Student: The target is a retroviral-like aspartic protease family protein from Caulobacteraceae, possibly a single domain of it: MPHKKLRALIDTGAGGECIDDELARKLGLPITDEGEISGVGGKHRAYIYTARLWVPDLGRLLFQPFTGVKLLEAESWHSIILGRSFLRQHRLTYDGKTGEVQID

The starting design is a 68-residue minibinder: RRLIARNGRVVQLYLILWPEGYADRIQELQRRVREQGSPEAAAELERLFREWDEEVAAGPDWDDPYAQ

Predicted starting complex, target first:
């Protein structure tokens, strides 16, 4: 099964899940909708892609919409954001002494 | 099971790619369901997604360990 290993940010500040827009287009992910997102400088139109992501450490297969945003072009090291829509199904633990984040 | 991120809340995961031609077909079927309410397009989407889920579940690569 063809796949691509990606880096994802665990982001409590995001309401939903996002994928780098340029990457989604290059990989030919299906566009399921167009939406509006708020950011610095106001509102923007964004494509919404259907994607399937496998998270082996959690045994989770995500099959859902992802909002296309600028991540790699903006020099982010990650191409995926996992936001509160994902996180509310799990326990998130942040250890301030180590900086470690755990999801279970 | 659990997932641990040590630096910057960043983890590794896998994007499963669609076979060639599937993205265009899925997009067209989704459009027909959304714009026309086509029950035939909805059924075909469900069939395609089920077939794909079965192929992913049977694939050997998803049980491979990888480093964090």
């Amino acid at each position: 099964m063809p796949h691509k290993k990606l880096r994802a940010l665990i982001d409590t500040g995001a309401g939903g899940e996002c994928i780098d827009d340029e990457l989604a287009r290059k990989l030919g992910l299906p566009i399921t909708d167009e939406g509006e997102i708020s950011g610095v400088g106001g509102k923007h139109r964004a494509y919404i892609y259907t994607a399937r992501l496998w998270v082996p450490d959690l045994g989770r297969l995500l099959f859902q919409p992802f909002t296309g945003v600028k991540l790699l072009e903006a020099e982010s090291w990650h191409s995926i954001i996992l936001g509160r829509s994902f996180l509310r199904q799990h326990r998130l633990t942040y250890d301030g002494k180590t900086g470690e984040v755990q999801i279970d | 099971r659990r997932l641990i991120a040590r630096n910057g809340r960043v983890v590794q995961l896998y994007l499963i790619l669609w076979p060639e031609g599937y993205a265009d077909r899925i997009q067209e079927l989704q459009r027909r369901v959304r714009e026309q309410g086509s029950p035939e397009a909805a059924a075909e989407l469900e069939r395609l997604f089920r077939e794909w889920d079965e192929e992913v579940a049977a694939g050997p690569d998803w049980d491979d360990p990888y480093a964090q």

How does it sit?

Tutor: Every structure and outcome here, including any statement about binding, comes from computation rather than experiment. The binder's first strand pairs with target Val101 and Ile103. Its second runs between target residues 2 to 10 and 52 to 54, hydrogen bonding to the backbone on both sides. Its two helices rest against target Pro30, Thr32, Arg52 and Phe63. This is our reference until a trial beats it.

Student: What happens if the binder changes Arg9 to Phe, Trp18 to Val and Trp52 to Leu?

Tutor: The result is inferior by the score, with no reliable placement. In the reference, Arg9 hydrogen bonds to the backbone of target Ile10, while the tryptophans cover target Pro30, Phe63 and Arg52. Smaller side chains may leave gaps, but no single change can be blamed.

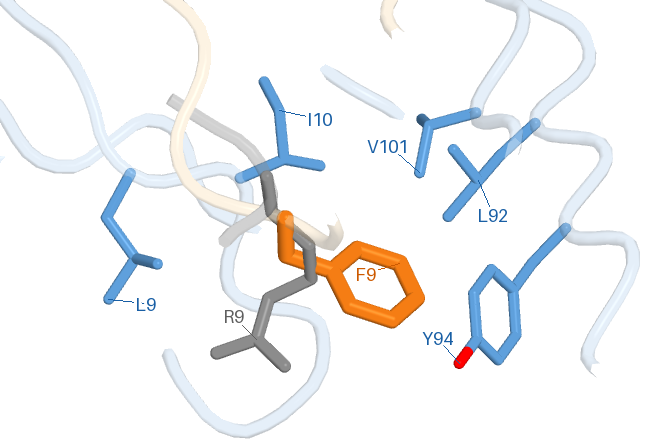
Arg9 to Phe near target Leu9, Ile10 and Val101, with the old side chain gray, the new one orange and target residues blue. These views use one predicted model apiece and draw its polar contacts as dashes; a bond that most other predictions lack is treated as absent in the text.

Student: And Ile16 to Glu with Phe49 to Val?

Tutor: Inferior by the score, and again the model cannot place the binder confidently. Ile16 lies against target Met1 and Arg52, and Phe49 against target Phe63. Adding a charge to the strand or shrinking the ring could each disturb that packing.

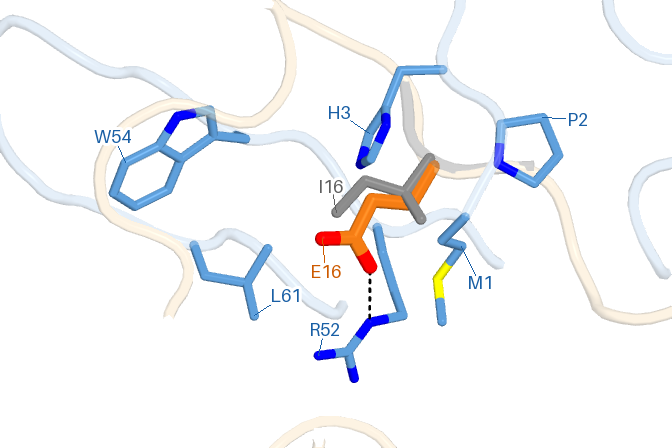
Ile16 to Glu near target Met1, Arg52 and Trp54.

Student: How about Trp18 to Phe, Gln30 to Phe and Val56 to Ile?

Tutor: This design is superior by the score, so all three carry forward. Phe18 keeps target Pro30 and trades Phe63 for Thr50. Phe30 still meets target Thr32, and the longer Ile56 reaches beyond target Met1 to Arg52 and Leu61. Better nonpolar filling may explain the shared gain.

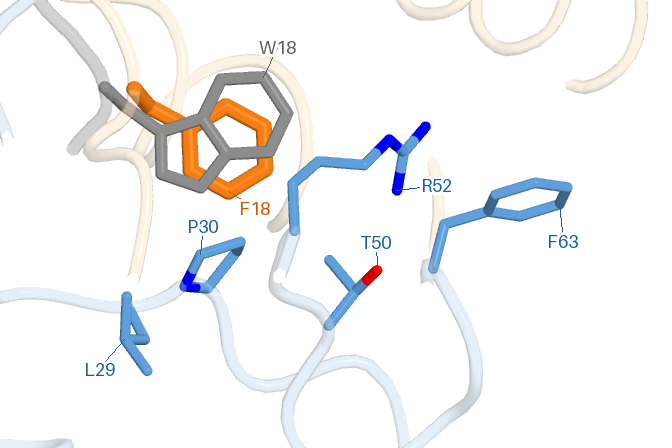
Trp18 to Phe near target Pro30, Thr50 and Phe63.

Student: What about Arg9 to Ile with Tyr66 to Met?

Tutor: By the score, that is inferior. Ile9 keeps the backbone pairing with target Ile10 and touches Leu9 and Val101, but cannot make arginine's additional hydrogen bond. Binder position 66 has no lasting target contact either way, which points tentatively to position 9.

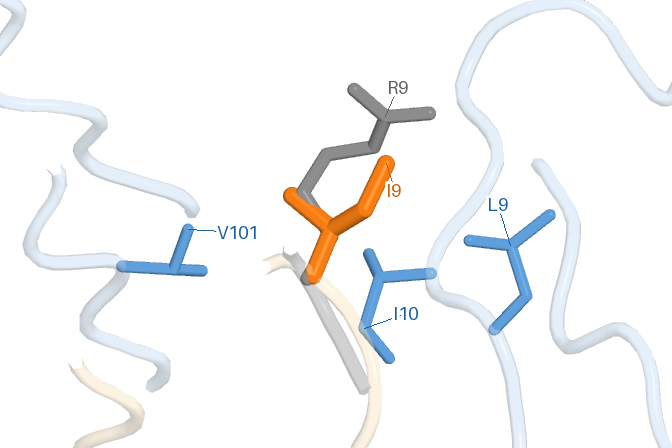
Arg9 to Ile near target Leu9, Ile10 and Val101.

Student: Suppose we take Arg9 to Tyr and Ile56 to Val?

Tutor: The pair is inferior by the score. Tyr9 reaches target Tyr94 but also forfeits that additional bond to Ile10, and Val56 falls short of target Arg52. Either loss could outweigh the new packing.

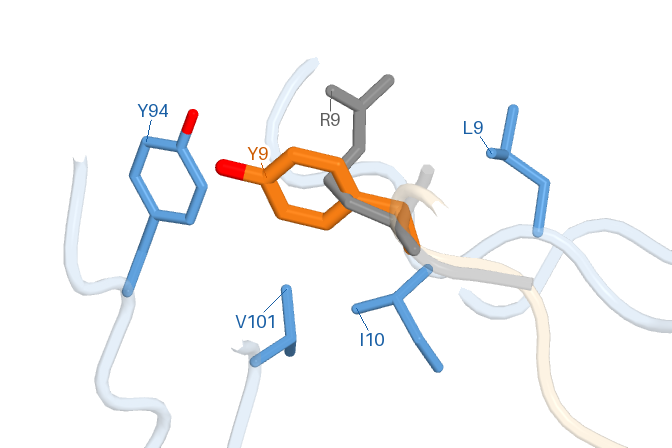
Arg9 to Tyr near target Ile10, Tyr94 and Val101.

Student: And Ile16 to Leu with Asp53 to Gln?

Tutor: That is superior by the score and becomes the reference. Leu16 keeps target Met1 and Trp54 and adds packing against Arg52. Gln53 gives up aspartate's salt bridge to target Arg52 and settles against Leu61. Binder Leu17 and Phe18 also gain contact with that arginine, suggesting that enclosing it can make up for the lost charge pair.

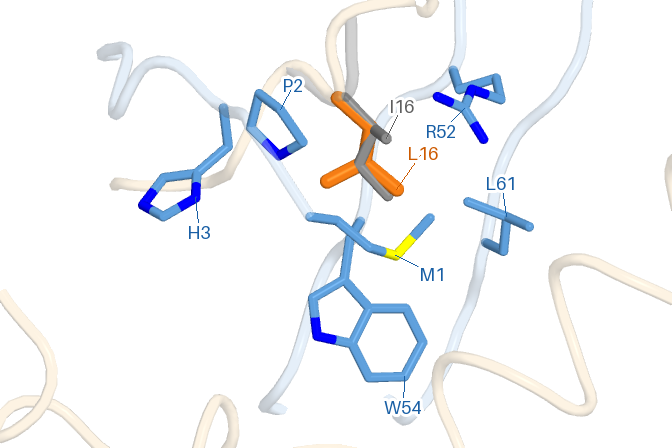
Ile16 to Leu near target Met1, Arg52 and Trp54.

Student: What do Ala23 to Tyr and Ile26 to Tyr do?

Tutor: They are far inferior by the score, leaving no trustworthy arrangement. Both original residues sit against target Pro30, and Ile26 also meets Thr50. Two large rings probably crowd this face of the helix.

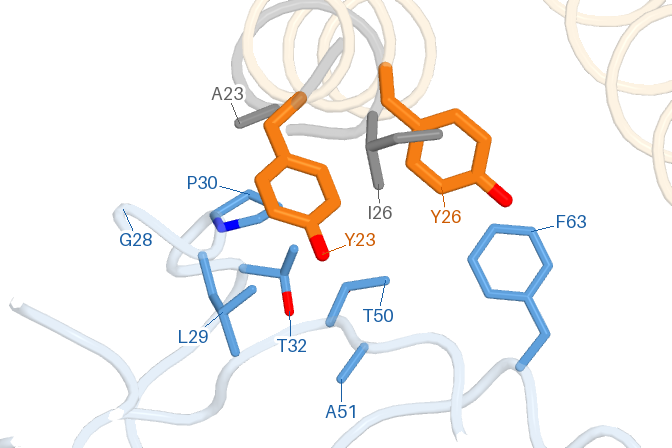
Ala23 to Tyr and Ile26 to Tyr near target Pro30 and Thr50.

Student: How does Gln12 to Phe with Phe49 to Met fare?

Tutor: It comes out inferior by the score. Phe12 adds target Arg7 to the existing Lys5 contact, and Met49 retains target Leu61 and Phe63. Binder Val11 slips off target Ile10, but the contacts offer no clear explanation.

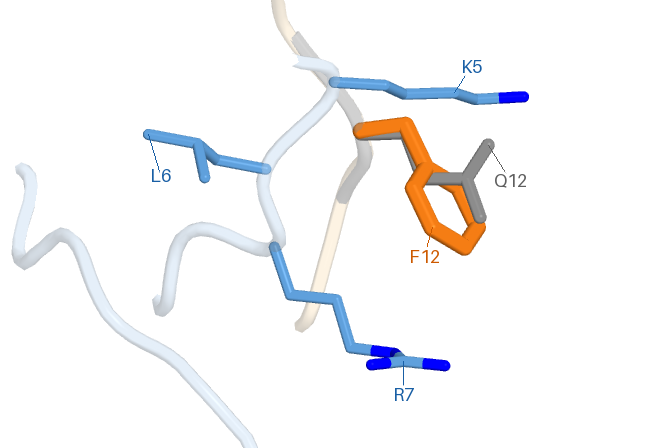
Gln12 to Phe near target Lys5 and Arg7.

Student: And Arg2 to Gln with Gln12 to Glu?

Tutor: The score is about level, so the reference stays. Gln2 preserves the hydrogen bonds to target Asp57 and Gln102, suggesting that arginine's charge is dispensable. Glu12 rests against target Lys5 as glutamine does, without forming a salt bridge.

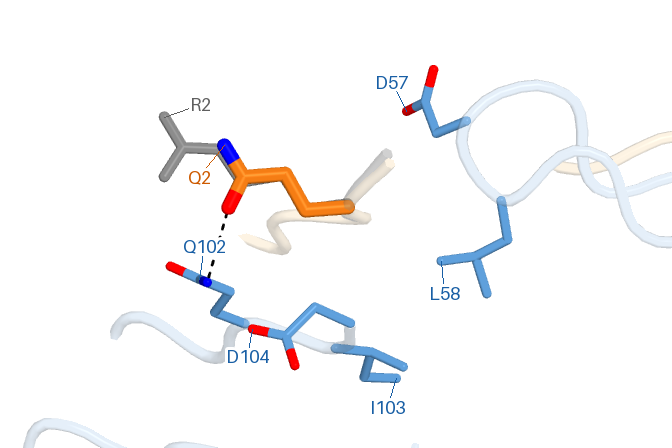
Arg2 to Gln near target Asp57 and Gln102.

Student: What about Gly8 to Arg, Leu17 to Met and Gln27 to Leu?

Tutor: By the score, this is far inferior, and its placement is uncertain. Gly8 only grazes target Leu9, but may allow a turn that arginine strains. Leu17 contacts target Pro2, His3, Lys4 and Leu27. Gln27 hydrogen bonds to the backbone of target Ile31, which a leucine side chain cannot do. The cause remains unresolved.

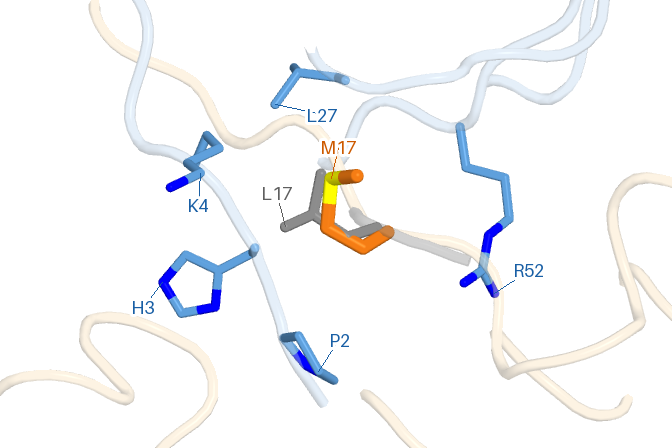
Leu17 to Met near target Pro2, Lys4 and Leu27.

Student: And Phe18 to Tyr with Trp52 to Leu?

Tutor: These roughly tie by the score and are not kept. Tyr18 adds target Leu29 and a hydrogen bond to the Thr50 backbone. Leu52 holds target Phe63 but releases Arg52, which gains a salt bridge with binder Glu55. Gains and losses may cancel.

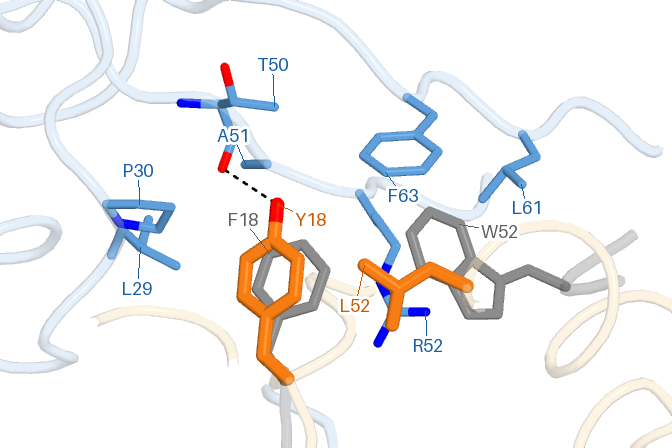
Phe18 to Tyr and Trp52 to Leu near target Thr50, Arg52 and Phe63.

Student: What follows from Arg6 to Leu with Gln12 to Leu?

Tutor: A design inferior by the score. Leu6 exchanges the salt bridge to target Glu100 for packing on Val101, and Leu12 shifts from target Lys5 to Arg7. Binder Arg2 also loses its bonds to target Asp57 and Gln102. Nonpolar contact seems a poor replacement for these polar links.

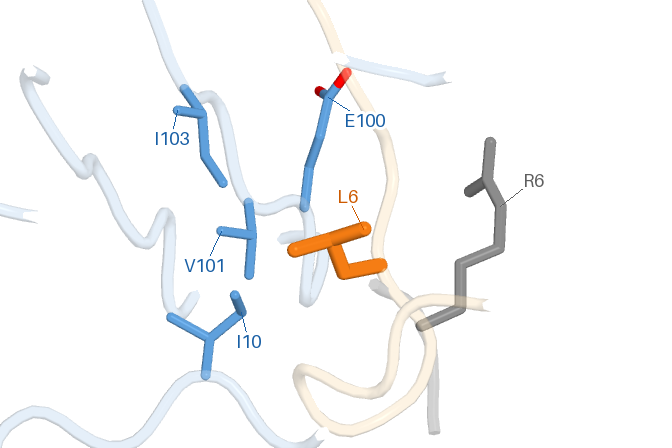
Arg6 to Leu near target Glu100 and Val101.

Student: How about Tyr14 to Asn and Trp62 to Phe?

Tutor: The score hardly moves, and the reference stands. Asn14 loses target Lys5 and Pro56 but keeps its backbone bond to Trp54. Phe62 still touches target His3 and Trp54, and new backbone bonds from binder Phe62 and Pro65 to His3 may compensate.

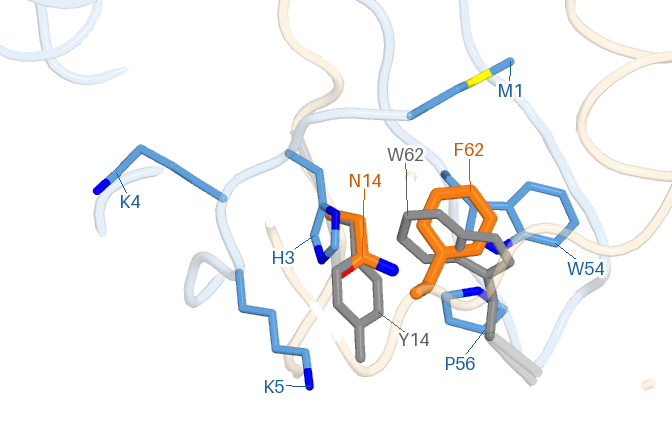
Tyr14 to Asn and Trp62 to Phe near target His3, Lys5 and Trp54.

Student: And Val10 to Gln with Glu55 to Trp?

Tutor: That pair is far inferior by the score. Gln10 leaves target Arg7 for Trp77, while Trp55 touches only target Met1, as glutamate does. Binder Arg2 loses its hydrogen bonds and Ile56 loses target Leu61. Since valine favors strands, replacing it may unsettle the pairing, though the added tryptophan could also be responsible.

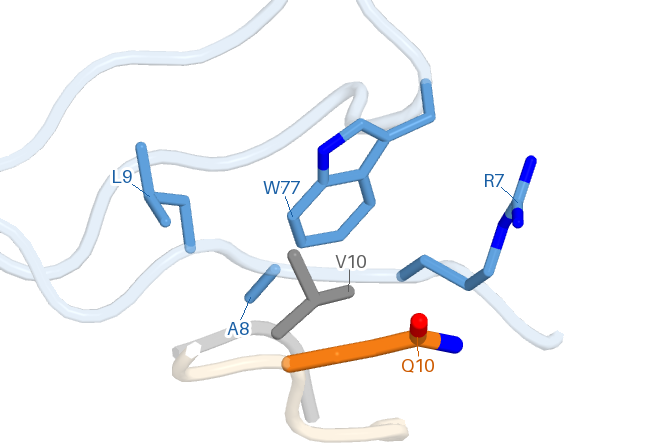
Val10 to Gln near target Arg7 and Trp77.

Student: What about Ile4 to Trp with Asp63 to Tyr?

Tutor: They are about even with the reference by the score, so neither is adopted. Position 4 moves from target Glu100 to Gln102, and position 63 goes from brushing target Pro56 to resting on Trp54. These sites appear to tolerate rings without rewarding them.

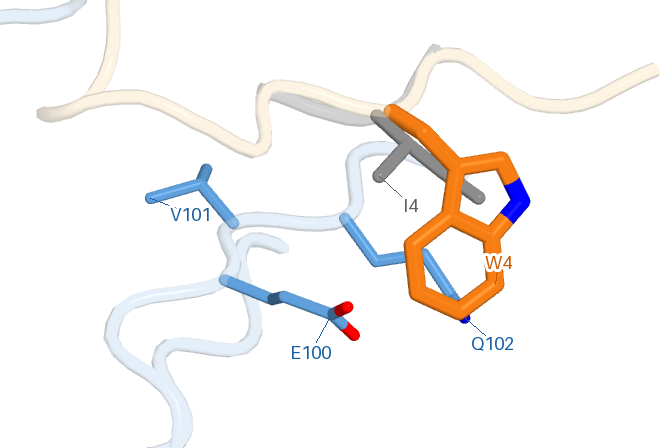
Ile4 to Trp near target Glu100 and Gln102.

Student: And Leu17 to Glu with Phe49 to Arg?

Tutor: The score rates this superior, and both changes join the reference. Glu17 keeps the backbone bonds to target Pro2 and Arg52 while shedding contact with His3, Lys4 and Leu27. Arg49 leaves target Leu61 but stays against Phe63 and hydrogen bonds to its backbone. Binder Phe18 gains target Thr50, Ala51 and Phe63. The new bond and broader packing plausibly both help.

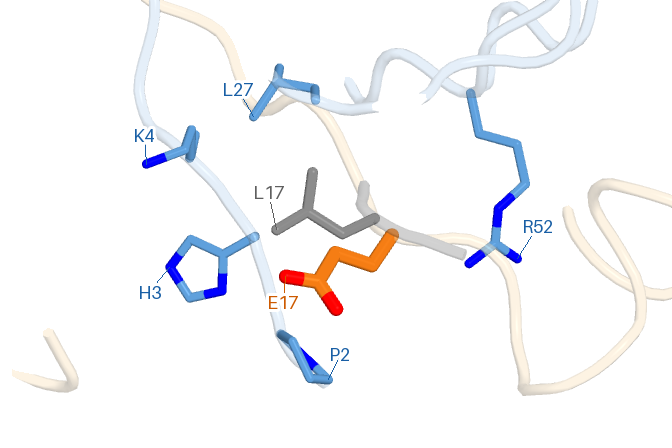
Leu17 to Glu near target Pro2, Lys4 and Arg52.

Student: What of Glu17 to Asn with Arg49 to Gln?

Tutor: It is essentially unchanged by the score, so the reference holds. Asn17 repeats glutamate's contacts. Gln49 still touches target Phe63 and bonds to the Leu61 backbone instead. Polarity may matter more than charge at these positions.

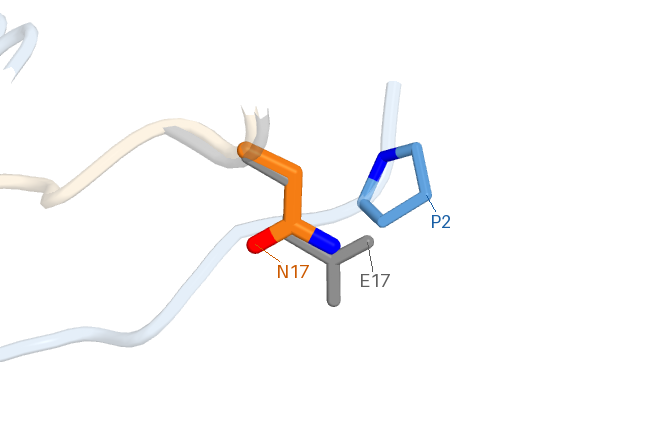
Glu17 to Asn near target Pro2.

Student: Which design is best overall?

Tutor: The one carrying Ile16 to Leu, Leu17 to Glu, Trp18 to Phe, Gln30 to Phe, Phe49 to Arg, Asp53 to Gln and Val56 to Ile. It is far superior to the start by the score, with a confidently predicted interface: RRLIARNGRVVQLYLLEFPEGYADRIQELFRRVREQGSPEAAAELERLRREWQEEIAAGPDWDDPYAQ

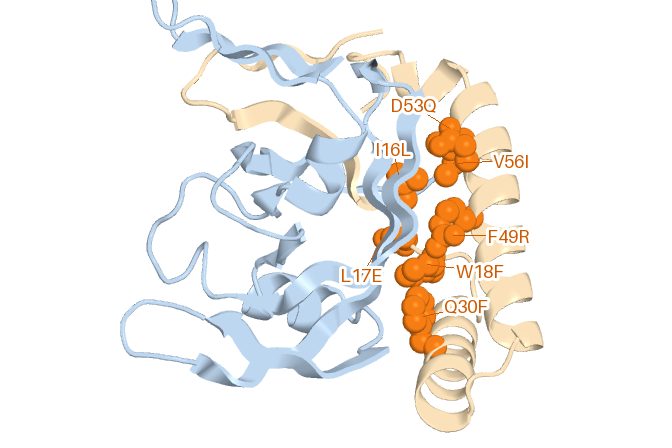
The final complex, with the target pale blue, the binder pale orange and side chains that differ from the start as orange spheres.

Student: So what does this target want from a binder?

Tutor: The predictions favor backbone pairing through binder positions 2 to 5 and 9 to 17, with Leu3, Leu13 and Leu15 against nonpolar target residues. They favor keeping Arg6 opposite target Glu100, along with Arg9 and Val10. Binder Leu16 and Ile56 suit the patch around target Met1 and Trp54, while aromatic residues at 18 and 30 suit the surface near target Pro30, Thr32 and Thr50. Position 17 accepts a polar side chain, and 49 and 53 do well with long polar ones that reach the target backbone from Gly59 to Phe63.

They disfavor paired bulky rings at binder positions 23 and 26, and nonpolar or aromatic replacements at 6, 9 and 12. Because every trial combines changes, these preferences are inferences about each position.